# Mutating a minibinder against an Anoxybacillus DUF2777 protein

The binder covered a surface of β-strands and neighbouring loops on a DUF2777 domain-containing protein from Anoxybacillus. The strands offered aromatic and methionine side chains interspersed with polar ones, and the loops added several acidic residues. All structures and binding outcomes described here were predicted by computer, and none was measured.

Target sequence, possibly a single domain of the protein: MDRLTTLRAQKRAYIYGVVEQVNGEWIFFDEDDDAHELTSLPEEVELFRFGQWIKGWLGEHGDIYISERYALKNGDRLRYMKPLSHAYEQWLAQLPDHAFFHFIHLINEWHFSVYDCLYCYNYMLFSESGVNFLMFDNSLDMCNVQHYFDGNEHRFELTLQTGKKKMIGVQLDH

Starting sequence of the 66-residue minibinder: NEEAEELIRHLSKLLERTGELSEDFLDNIFVTLTASGMTDEEIGAILQLAYERMQERQARKARYRR

Computed backbone of the complex, before any changes:
């Protein structure tokens, strides 16, 4: 299994919502009923039409450019790829393959996705050994992740909000 | 700042669902945010605001449903 296949299988890669014009302004309402100005979304979005998600680019004043200009209507469904912070993207990229796959397996056992990260302190940018800290929220639970690294050795410790812990140590083989 | 507000939002929703957070989880939040340069006072304020926001949401739901 490679990284791309693994990432494609992760849940909650997209933020979903419905758009509505309120007092002349287009508002995106996500699944938590949080309201966002449409202009705060990434430019690349997907519009649900004809039973499928169609890639497009947000324009001005409620337009989306798919193969042509499309004017939004109340109730139209949009989604966009959840943005990941630079620190977290670098953290994922810096993990060796075995640590990467073991980490993903570890969080998936507790129903967290790679895309559930809301906080990442990445010390690997500055040192070959130390501890990194992450926080995840899958909308039901939160967990803290402590990542101990020392050269090619990696250890992950997850702690749920209940205090339940799970740990895995990985020695790299490359 | 935006990271603190986002954390308050996530924690308030979690508290509303579960009612409590373990000491181990809270200790890990403190360690994490301290590593990022926050003071104990700033971290305590985040946790207090999350709790207050959770209580405000519960009070609104109780009134609305009665």
């Amino acid at each position: 299994m490679d990284r791309l296949t693994t990432l494609r299988a992760q849940k909650r890669a997209y933020i979903y919502g419905v758009v509505e014009q309120v007092n002349g302004e287009w508002i995106f309402f996500d699944e938590d009923d949080d309201a966002h100005e449409l202009t705060s979304l990434p430019e690349e979005v997907e519009l649900f039409r004809f039973g499928q998600w169609i890639k497009g680019w947000l324009g001005e004043h409620g337009d989306i450019y798919i193969s042509e200009r499309y004017a939004l209507k109340n109730g139209d469904r949009l989604r966009y790829m959840k943005p990941l912070s630079h620190a977290y993207e670098q953290w994922l990229a810096q993990l060796p393959d075995h640590a990467f796959f073991h980490f993903i397996h570890l969080i998936n056992e507790w129903h967290f996705s790679v895309y559930d990260c809301l906080y990442c302190y990445n010390y690997m940018l500055f040192s070959e050994s130390g501890v990194n800290f992450l926080m995840f929220d899958n909308s039901l639970d939160m967990c803290n992740v402590q990542h101990y690294f020392d050269g090619n050795e990696h250890r992950f410790e997850l702690t749920l909000q209940t205090g339940k812990k799970k740990m895995i140590g990985v020695q790299l083989d490359h | 700042n935006e990271e603190a507000e986002e954390l308050i939002r996530h924690l308030s929703k979690l508290l509303e669902r579960t009612g409590e957070l373990s000491e181990d989880f809270l200790d890990n939040i403190f360690v994490t945010l301290t590593a990022s340069g926050m003071t104990d006072e700033e971290i305590g304020a985040i946790l207090q605001l999350a709790y207050e926001r959770m209580q405000e949401r519960q009070a609104r739901k109780a009134r609305y449903r009665r």

At the start, binder helix 1 lay against target Leu118, Asp137, Leu140 and Met142 and reached the acidic Asp32 and Asp34. A binder loop ran alongside target Gln161, and helix 2 crossed the strands from target Asn144 to Tyr119 and Tyr121. Every mutation below refers to the binder. Each mutant was built on, and compared with, the best design so far, called the reference.

## p.Leu21Phe

This mutation was predicted to be severely damaging. Leu21, in the binder loop, had rested against target Gln161, whereas phenylalanine only grazed it. The larger, more rigid ring may have fitted the turn poorly, though so small a contact change hardly explains so large a loss.

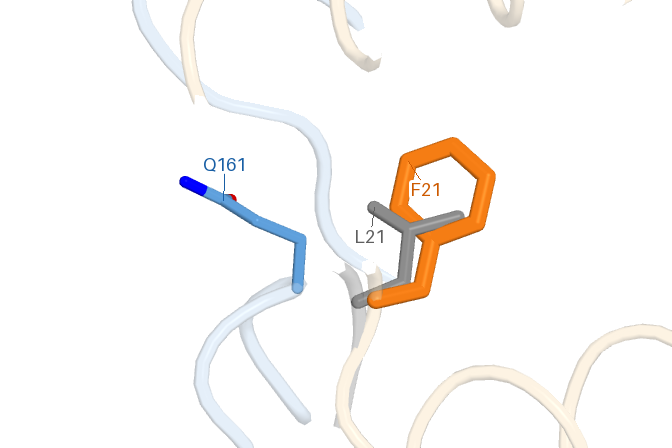
Binder p.Leu21Phe beside target Gln161, with the old side chain in gray, the new one in orange and target residues in blue. Throughout, dashed lines are the polar contacts of just the one model drawn; a bond that most other predictions lack is treated as absent in the text.

## p.Ser36Gly

Predicted affinity was higher with p.Ser36Gly, which became the reference. Ser36, in helix 2, had hydrogen-bonded to target Tyr119, while glycine only brushed Tyr119 and Tyr121. On helix 1, binder Glu3 gained contact with Tyr119, and binder Leu7 with both Tyr119 and target Leu118. Removing the side chain may have let the helices settle better around the tyrosine, outweighing the lost bond and some contacts shed elsewhere on helix 2.

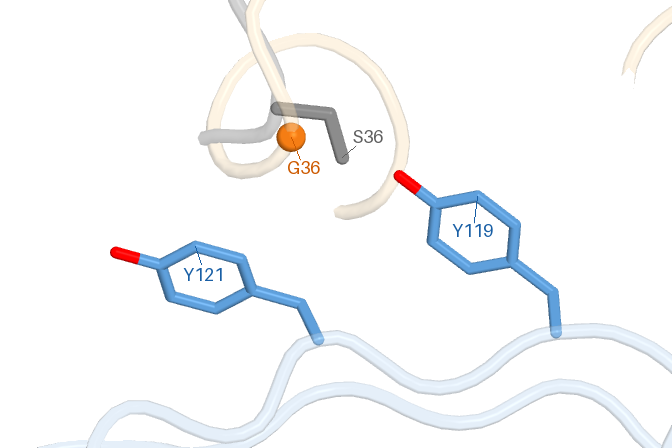
Binder p.Ser36Gly with target Tyr119 and Tyr121.

## p.Lys13Phe + p.Leu14Met

Together, these helix 1 mutations were predicted to be very harmful. Binder Lys13 had formed salt bridges with target Asp32 and Asp34, but phenylalanine found no lasting partner. Methionine kept the contacts of binder Leu14 with target Asp141, Met142 and Gln161. The lost salt bridges were the most visible change, but the fault could also have lain with the exposed ring or the more flexible methionine.

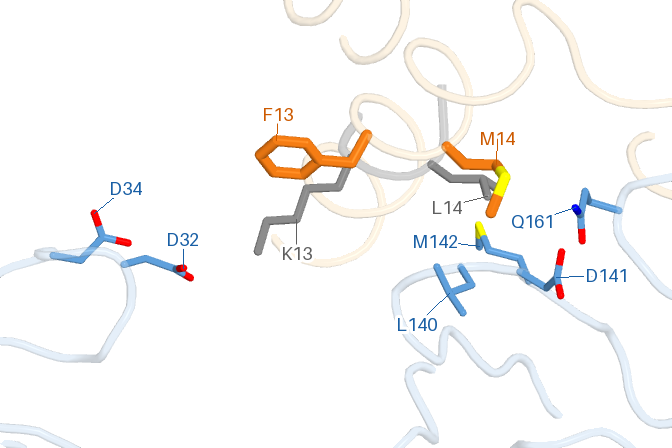
Binder p.Lys13Phe + p.Leu14Met near target Asp32, Asp34, Asp141, Met142 and Gln161.

## p.Phe25Ile + p.Gly36Phe

This mutant had far lower predicted affinity and could not be placed on the target with confidence. Binder Phe25, in helix 2, had spread across target Met142, Cys143, Asn144, Leu160 and Gln161, an area that isoleucine probably could not cover. Phenylalanine at binder position 36 also added bulk where glycine had skimmed the target tyrosines. Either mutation could have disrupted the fit.

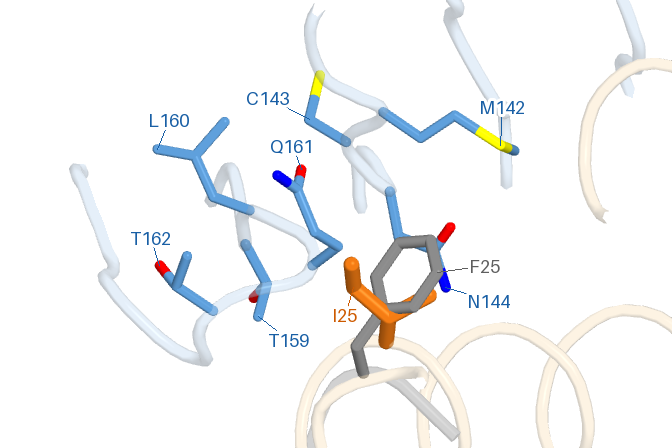
Binder p.Phe25Ile, with the mutant laid onto the earlier pose, among target Met142, Cys143, Asn144, Leu160 and Gln161.

## p.Leu7Asp

Aspartate at position 7 was predicted to be highly damaging. Binder Leu7, in helix 1, had nestled against target Leu118, Tyr119 and Met135. Aspartate made no stable contact, the binder shifted, and binder Glu3 and His10 lost their packing on Tyr119 and Leu118, respectively. A short, charged side chain is costly to bury and was probably a poor match for this hydrophobic patch.

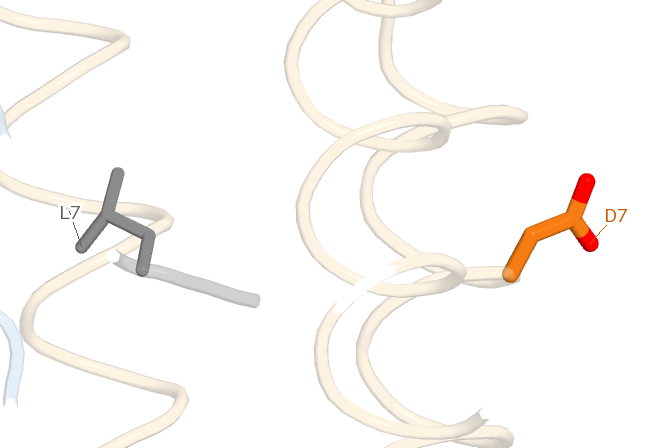
Binder p.Leu7Asp, with the old binder laid onto the new pose and no target residue near enough to draw.

## p.Arg17Phe

The p.Arg17Phe mutant had lower predicted affinity. From helix 1, binder Arg17 had formed a salt bridge with target Asp137 and both packed against and hydrogen-bonded to the backbone-rich loop at target Ser139 and Leu140. Phenylalanine kept only a glancing contact with Leu140. This site appeared to suit a long, positively charged hydrogen-bond donor, which a plain aromatic ring cannot imitate.

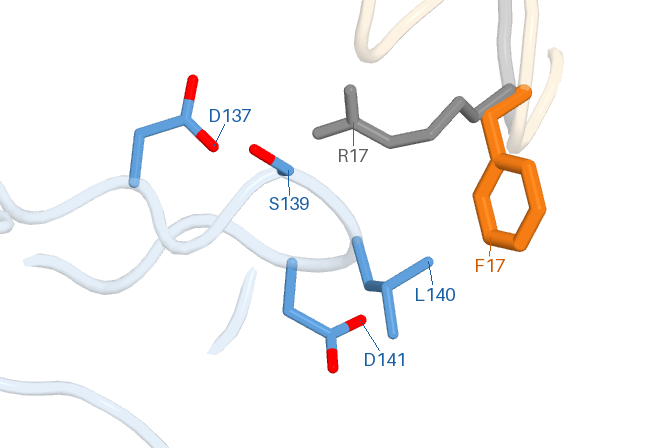
Binder p.Arg17Phe beside target Asp137, Ser139 and Leu140.

## p.Lys13Ala + p.Arg17Trp

This pair was predicted to be strongly harmful. Tryptophan packed on target Leu140 but reproduced neither the salt bridge of binder Arg17 to target Asp137 nor its backbone hydrogen bonds. Alanine at binder position 13 gave up the links to target Asp32 and Asp34. The outcome agreed with a preference for arginine at position 17, although the two effects could not be separated.

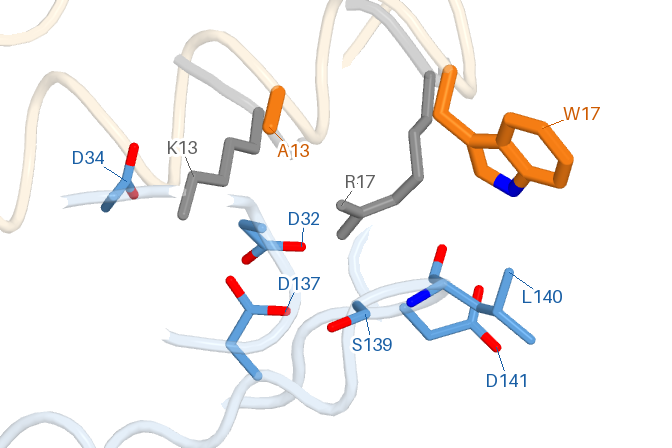
Binder p.Lys13Ala + p.Arg17Trp near target Asp32, Asp34, Asp137, Ser139 and Leu140.

## p.Thr32Lys + p.Gly36Ala

Predicted affinity was much lower for this helix 2 mutant. Binder Thr32 had sat on target Tyr119, Phe133 and Met135. Lysine kept only Phe133 among these and reached over to hydrogen-bond with target Gln146, while binder Ala36 packed on target Tyr121. Binder Leu7 and Val31 lost contact with Tyr119 and Phe133, respectively. Both mutations added bulk beneath the helix, and one or both may have disturbed its seating.

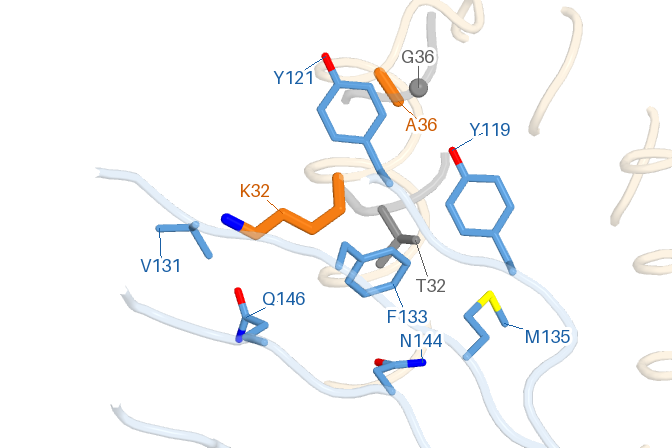
Binder p.Thr32Lys + p.Gly36Ala over target Tyr119, Tyr121, Phe133, Met135 and Gln146.

## p.Leu21Lys

Lysine at loop position 21 was predicted to be very damaging. Like leucine in the current reference, it made only marginal contact with target Gln161. Yet the binder moved, pulling its Leu7 off target Leu118 and Met135 and its Leu11 off target Met142. Since phenylalanine had also fared badly, leucine may have mattered for shaping the turn between the helices, which the target contacts would not reveal.

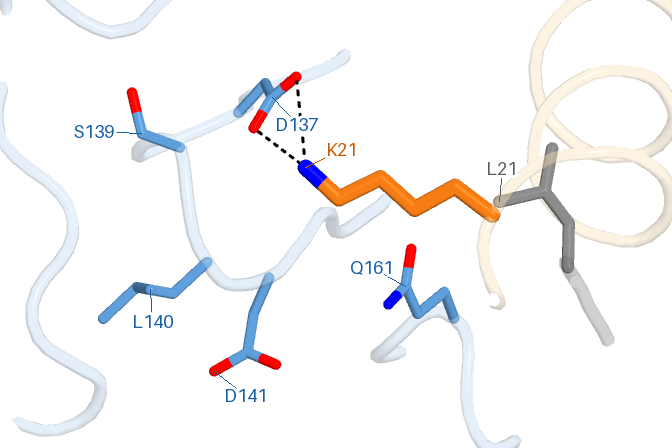
Binder p.Leu21Lys near target Gln161 and the loop from Asp137 to Asp141.

## p.Met38Tyr

This mutation was predicted to be advantageous and was carried into the reference. Binder Met38, in the loop after helix 2, had made no consistent target contact. Tyrosine lightly touched target Tyr119, and the distant binder Thr18 came to rest on target Gln161. A small adjustment of the binder's fit was possible, but the contacts did not clearly account for the gain.

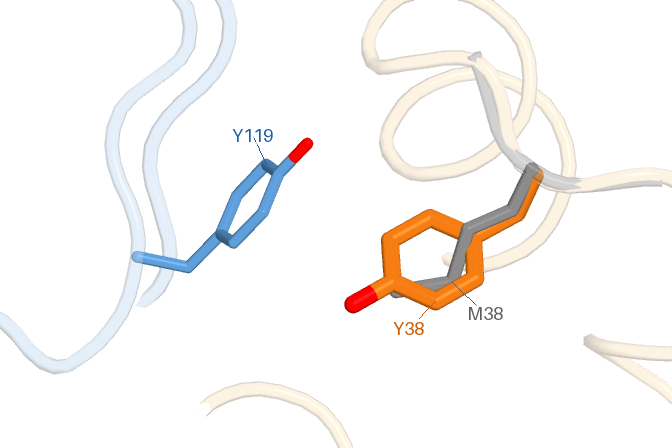
Binder p.Met38Tyr beside target Tyr119.

## p.Ala35Gly + p.Gly36Lys

Predicted affinity was far lower with these adjacent helix 2 mutations. Binder Ala35 had packed on target Tyr121 and Phe133, whereas glycine merely skimmed Tyr121. Binder Lys36 lay against target Tyr119, and binder Thr32 lost its contact with that ring. Removing a useful methyl group, crowding the tyrosine, or both could have been responsible.

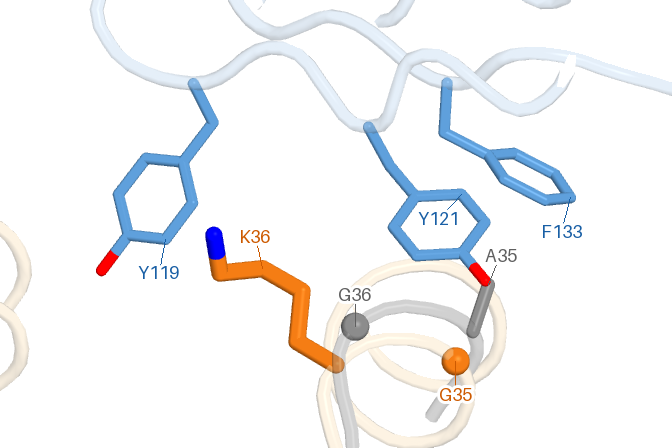
Binder p.Ala35Gly + p.Gly36Lys with target Tyr119, Tyr121 and Phe133.

## p.Leu14Arg

The p.Leu14Arg mutation was predicted to be extremely harmful. Binder Leu14 had packed against target Asp141, Met142 and Gln161. Arginine instead formed a salt bridge with target Asp137 in a shifted pose, in which binder Arg17 lost its own bridge to that aspartate and binder Leu11 left Met142. The new charge appeared to compete for a partner already in use while abandoning hydrophobic packing.

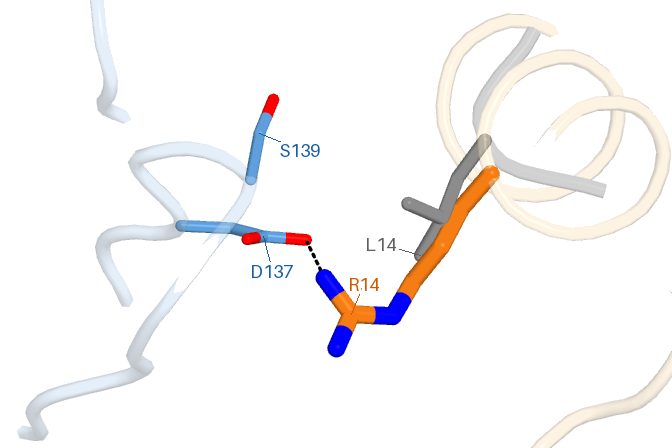
Binder p.Leu14Arg near target Asp137 and Ser139, with the old binder laid onto the new pose.

## p.Asn28Thr

Threonine at position 28 was predicted to be tolerated, with no clear gain, so the reference stood. Binder Asn28, in helix 2, had packed on target Asn144 and hydrogen-bonded to target Gln146 and Thr159. Threonine lost those bonds but packed on Asn144 and Thr159. A compact polar side chain seemed sufficient here.

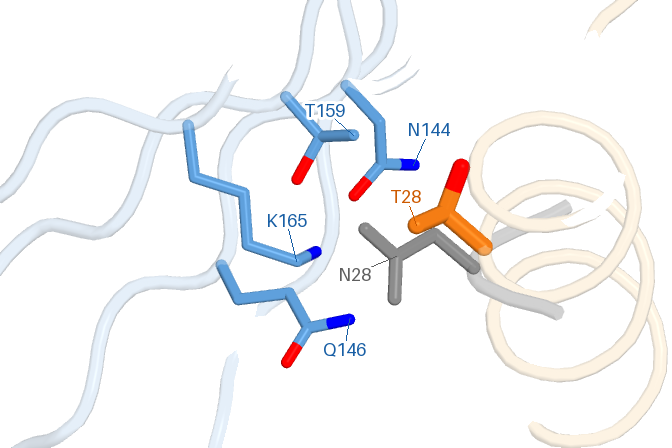
Binder p.Asn28Thr among target Asn144, Gln146, Thr159 and Lys165.

## p.Thr18Ser + p.Thr32Gly

This combination was predicted to be helpful and became the reference. In helix 1, binder Ser18 replaced threonine's packing on target Gln161 with a hydrogen bond. In helix 2, binder Gly32 only grazed target Tyr119 and Phe133, giving up threonine's packing on them and on Met135, along with a hydrogen bond to target Asn144.

Meanwhile, binder Phe25 gained a backbone hydrogen bond to Asn144 and contact with target Thr159, and binder Asp24 met target Lys165. The smaller side chains may have let the start of helix 2 sit more snugly, but neither mutation was tested alone.

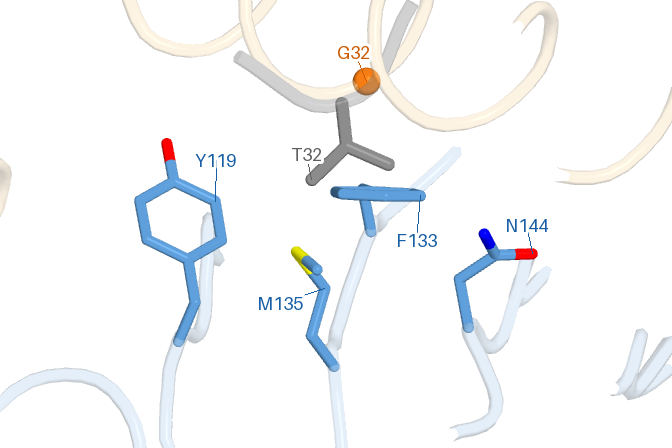
Binder p.Thr32Gly over target Tyr119, Phe133, Met135 and Asn144.

## p.Arg9Gly + p.Lys13Glu

These helix 1 mutations were predicted to be harmless, though no improvement, and were not kept. Binder Arg9 and Lys13 had each formed a salt bridge with target Asp32, and neither replacement held any contact. Such bridges often contribute little when exposed to water. Their loss was therefore a doubtful explanation for the earlier position 13 mutants, whose accompanying mutations at 14 and 17 became likelier causes.

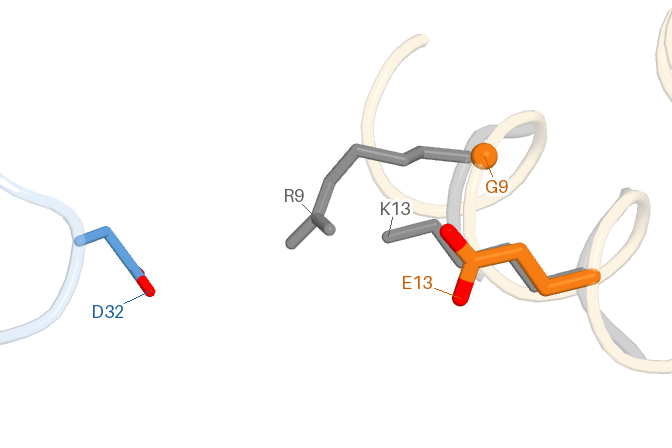
Binder p.Arg9Gly + p.Lys13Glu near target Asp32.

## p.Gly32Gln + p.Ala35Val

Predicted affinity was lower for this helix 2 pair, despite added contacts. Binder Gln32 packed on target Phe133, Met135 and Asn144 and hydrogen-bonded to Tyr119, Asn144 and the Leu134 backbone. Binder Val35 kept alanine's contact with target Tyr121 and added Phe133. However, the links that binder Asp24 and Phe25 had gained with p.Thr18Ser + p.Thr32Gly disappeared. Extra bulk at one or both positions may have eased the helix out of its favored seat.

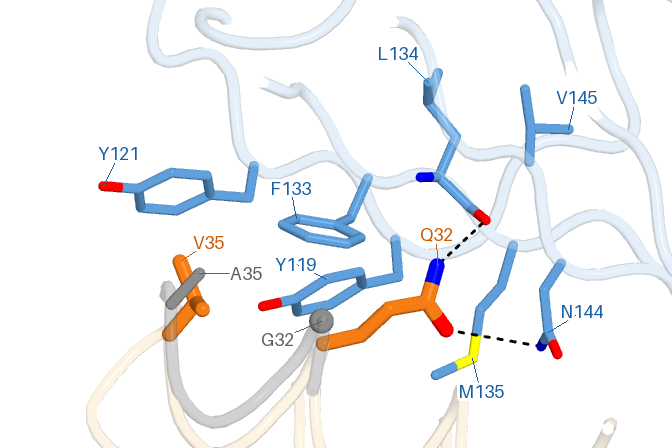
Binder p.Gly32Gln + p.Ala35Val over target Tyr119, Tyr121, Phe133, Leu134, Met135 and Asn144.

## p.Phe25Leu

Leucine at position 25 was predicted to be severely damaging. Binder Phe25 had covered target Met142 to Asn144 and Thr159 to Gln161, but leucine touched only Met142. Binder Leu14, Ser18 and Leu21 also lost their hold on Gln161. Hydrophobicity alone was apparently insufficient, and the broad ring seemed to anchor the surrounding interface.

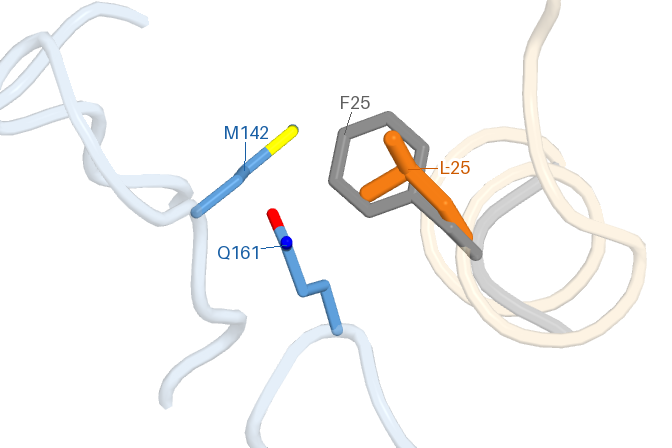
Binder p.Phe25Leu beside target Met142 and Gln161, with the old binder laid onto the new pose.

## The resulting design

The best design overall carried p.Thr18Ser + p.Thr32Gly + p.Ser36Gly + p.Met38Tyr. Its predicted affinity was far higher than that of the starting binder, and its interface was modelled with confidence.

Final sequence: NEEAEELIRHLSKLLERSGELSEDFLDNIFVGLTAGGYTDEEIGAILQLAYERMQERQARKARYRR

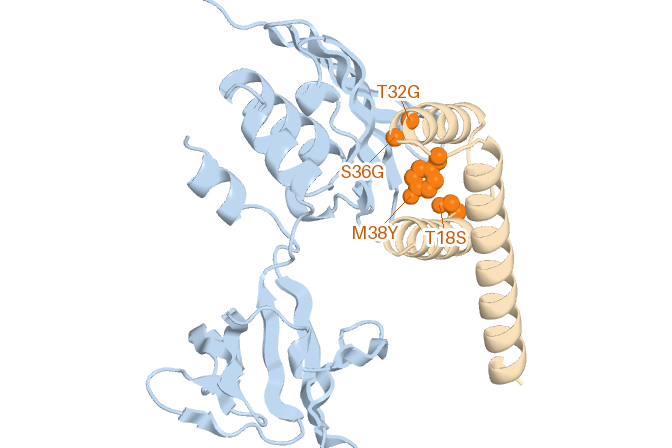
The whole final complex, with the target in pale blue, the binder in pale orange and the side chains that differ from the start as orange spheres.

## What the target favored

The predictions favored a binder anchored by Phe25, spanning target Met142 to Asn144 and Thr159 to Gln161. They also favored binder Leu7 on target Leu118 and Met135, and binder Leu14 on target Met142 and Gln161. Binder Arg17 supplied the charge and hydrogen bonds suited to target Asp137 and the adjoining backbone. Leucine was preferred at binder position 21, perhaps for the shape of the turn.

Where helix 2 crossed target Tyr119, Tyr121 and Phe133, the models preferred small side chains. Glycine at binder position 36 was supported on its own, while the evidence for Gly32 and Ala35, like that for Ser18 near target Gln161, came from paired mutations. Tyrosine was favored at binder position 38 for unclear reasons. Binder position 28 accepted asparagine or threonine, and the salt bridges from positions 9 and 13 appeared dispensable.

The predictions argued against charges at binder positions 7, 14 and 21, aromatic rings at 17 and 21, an aliphatic replacement for Phe25, and added bulk beneath helix 2, even when it brought new contacts.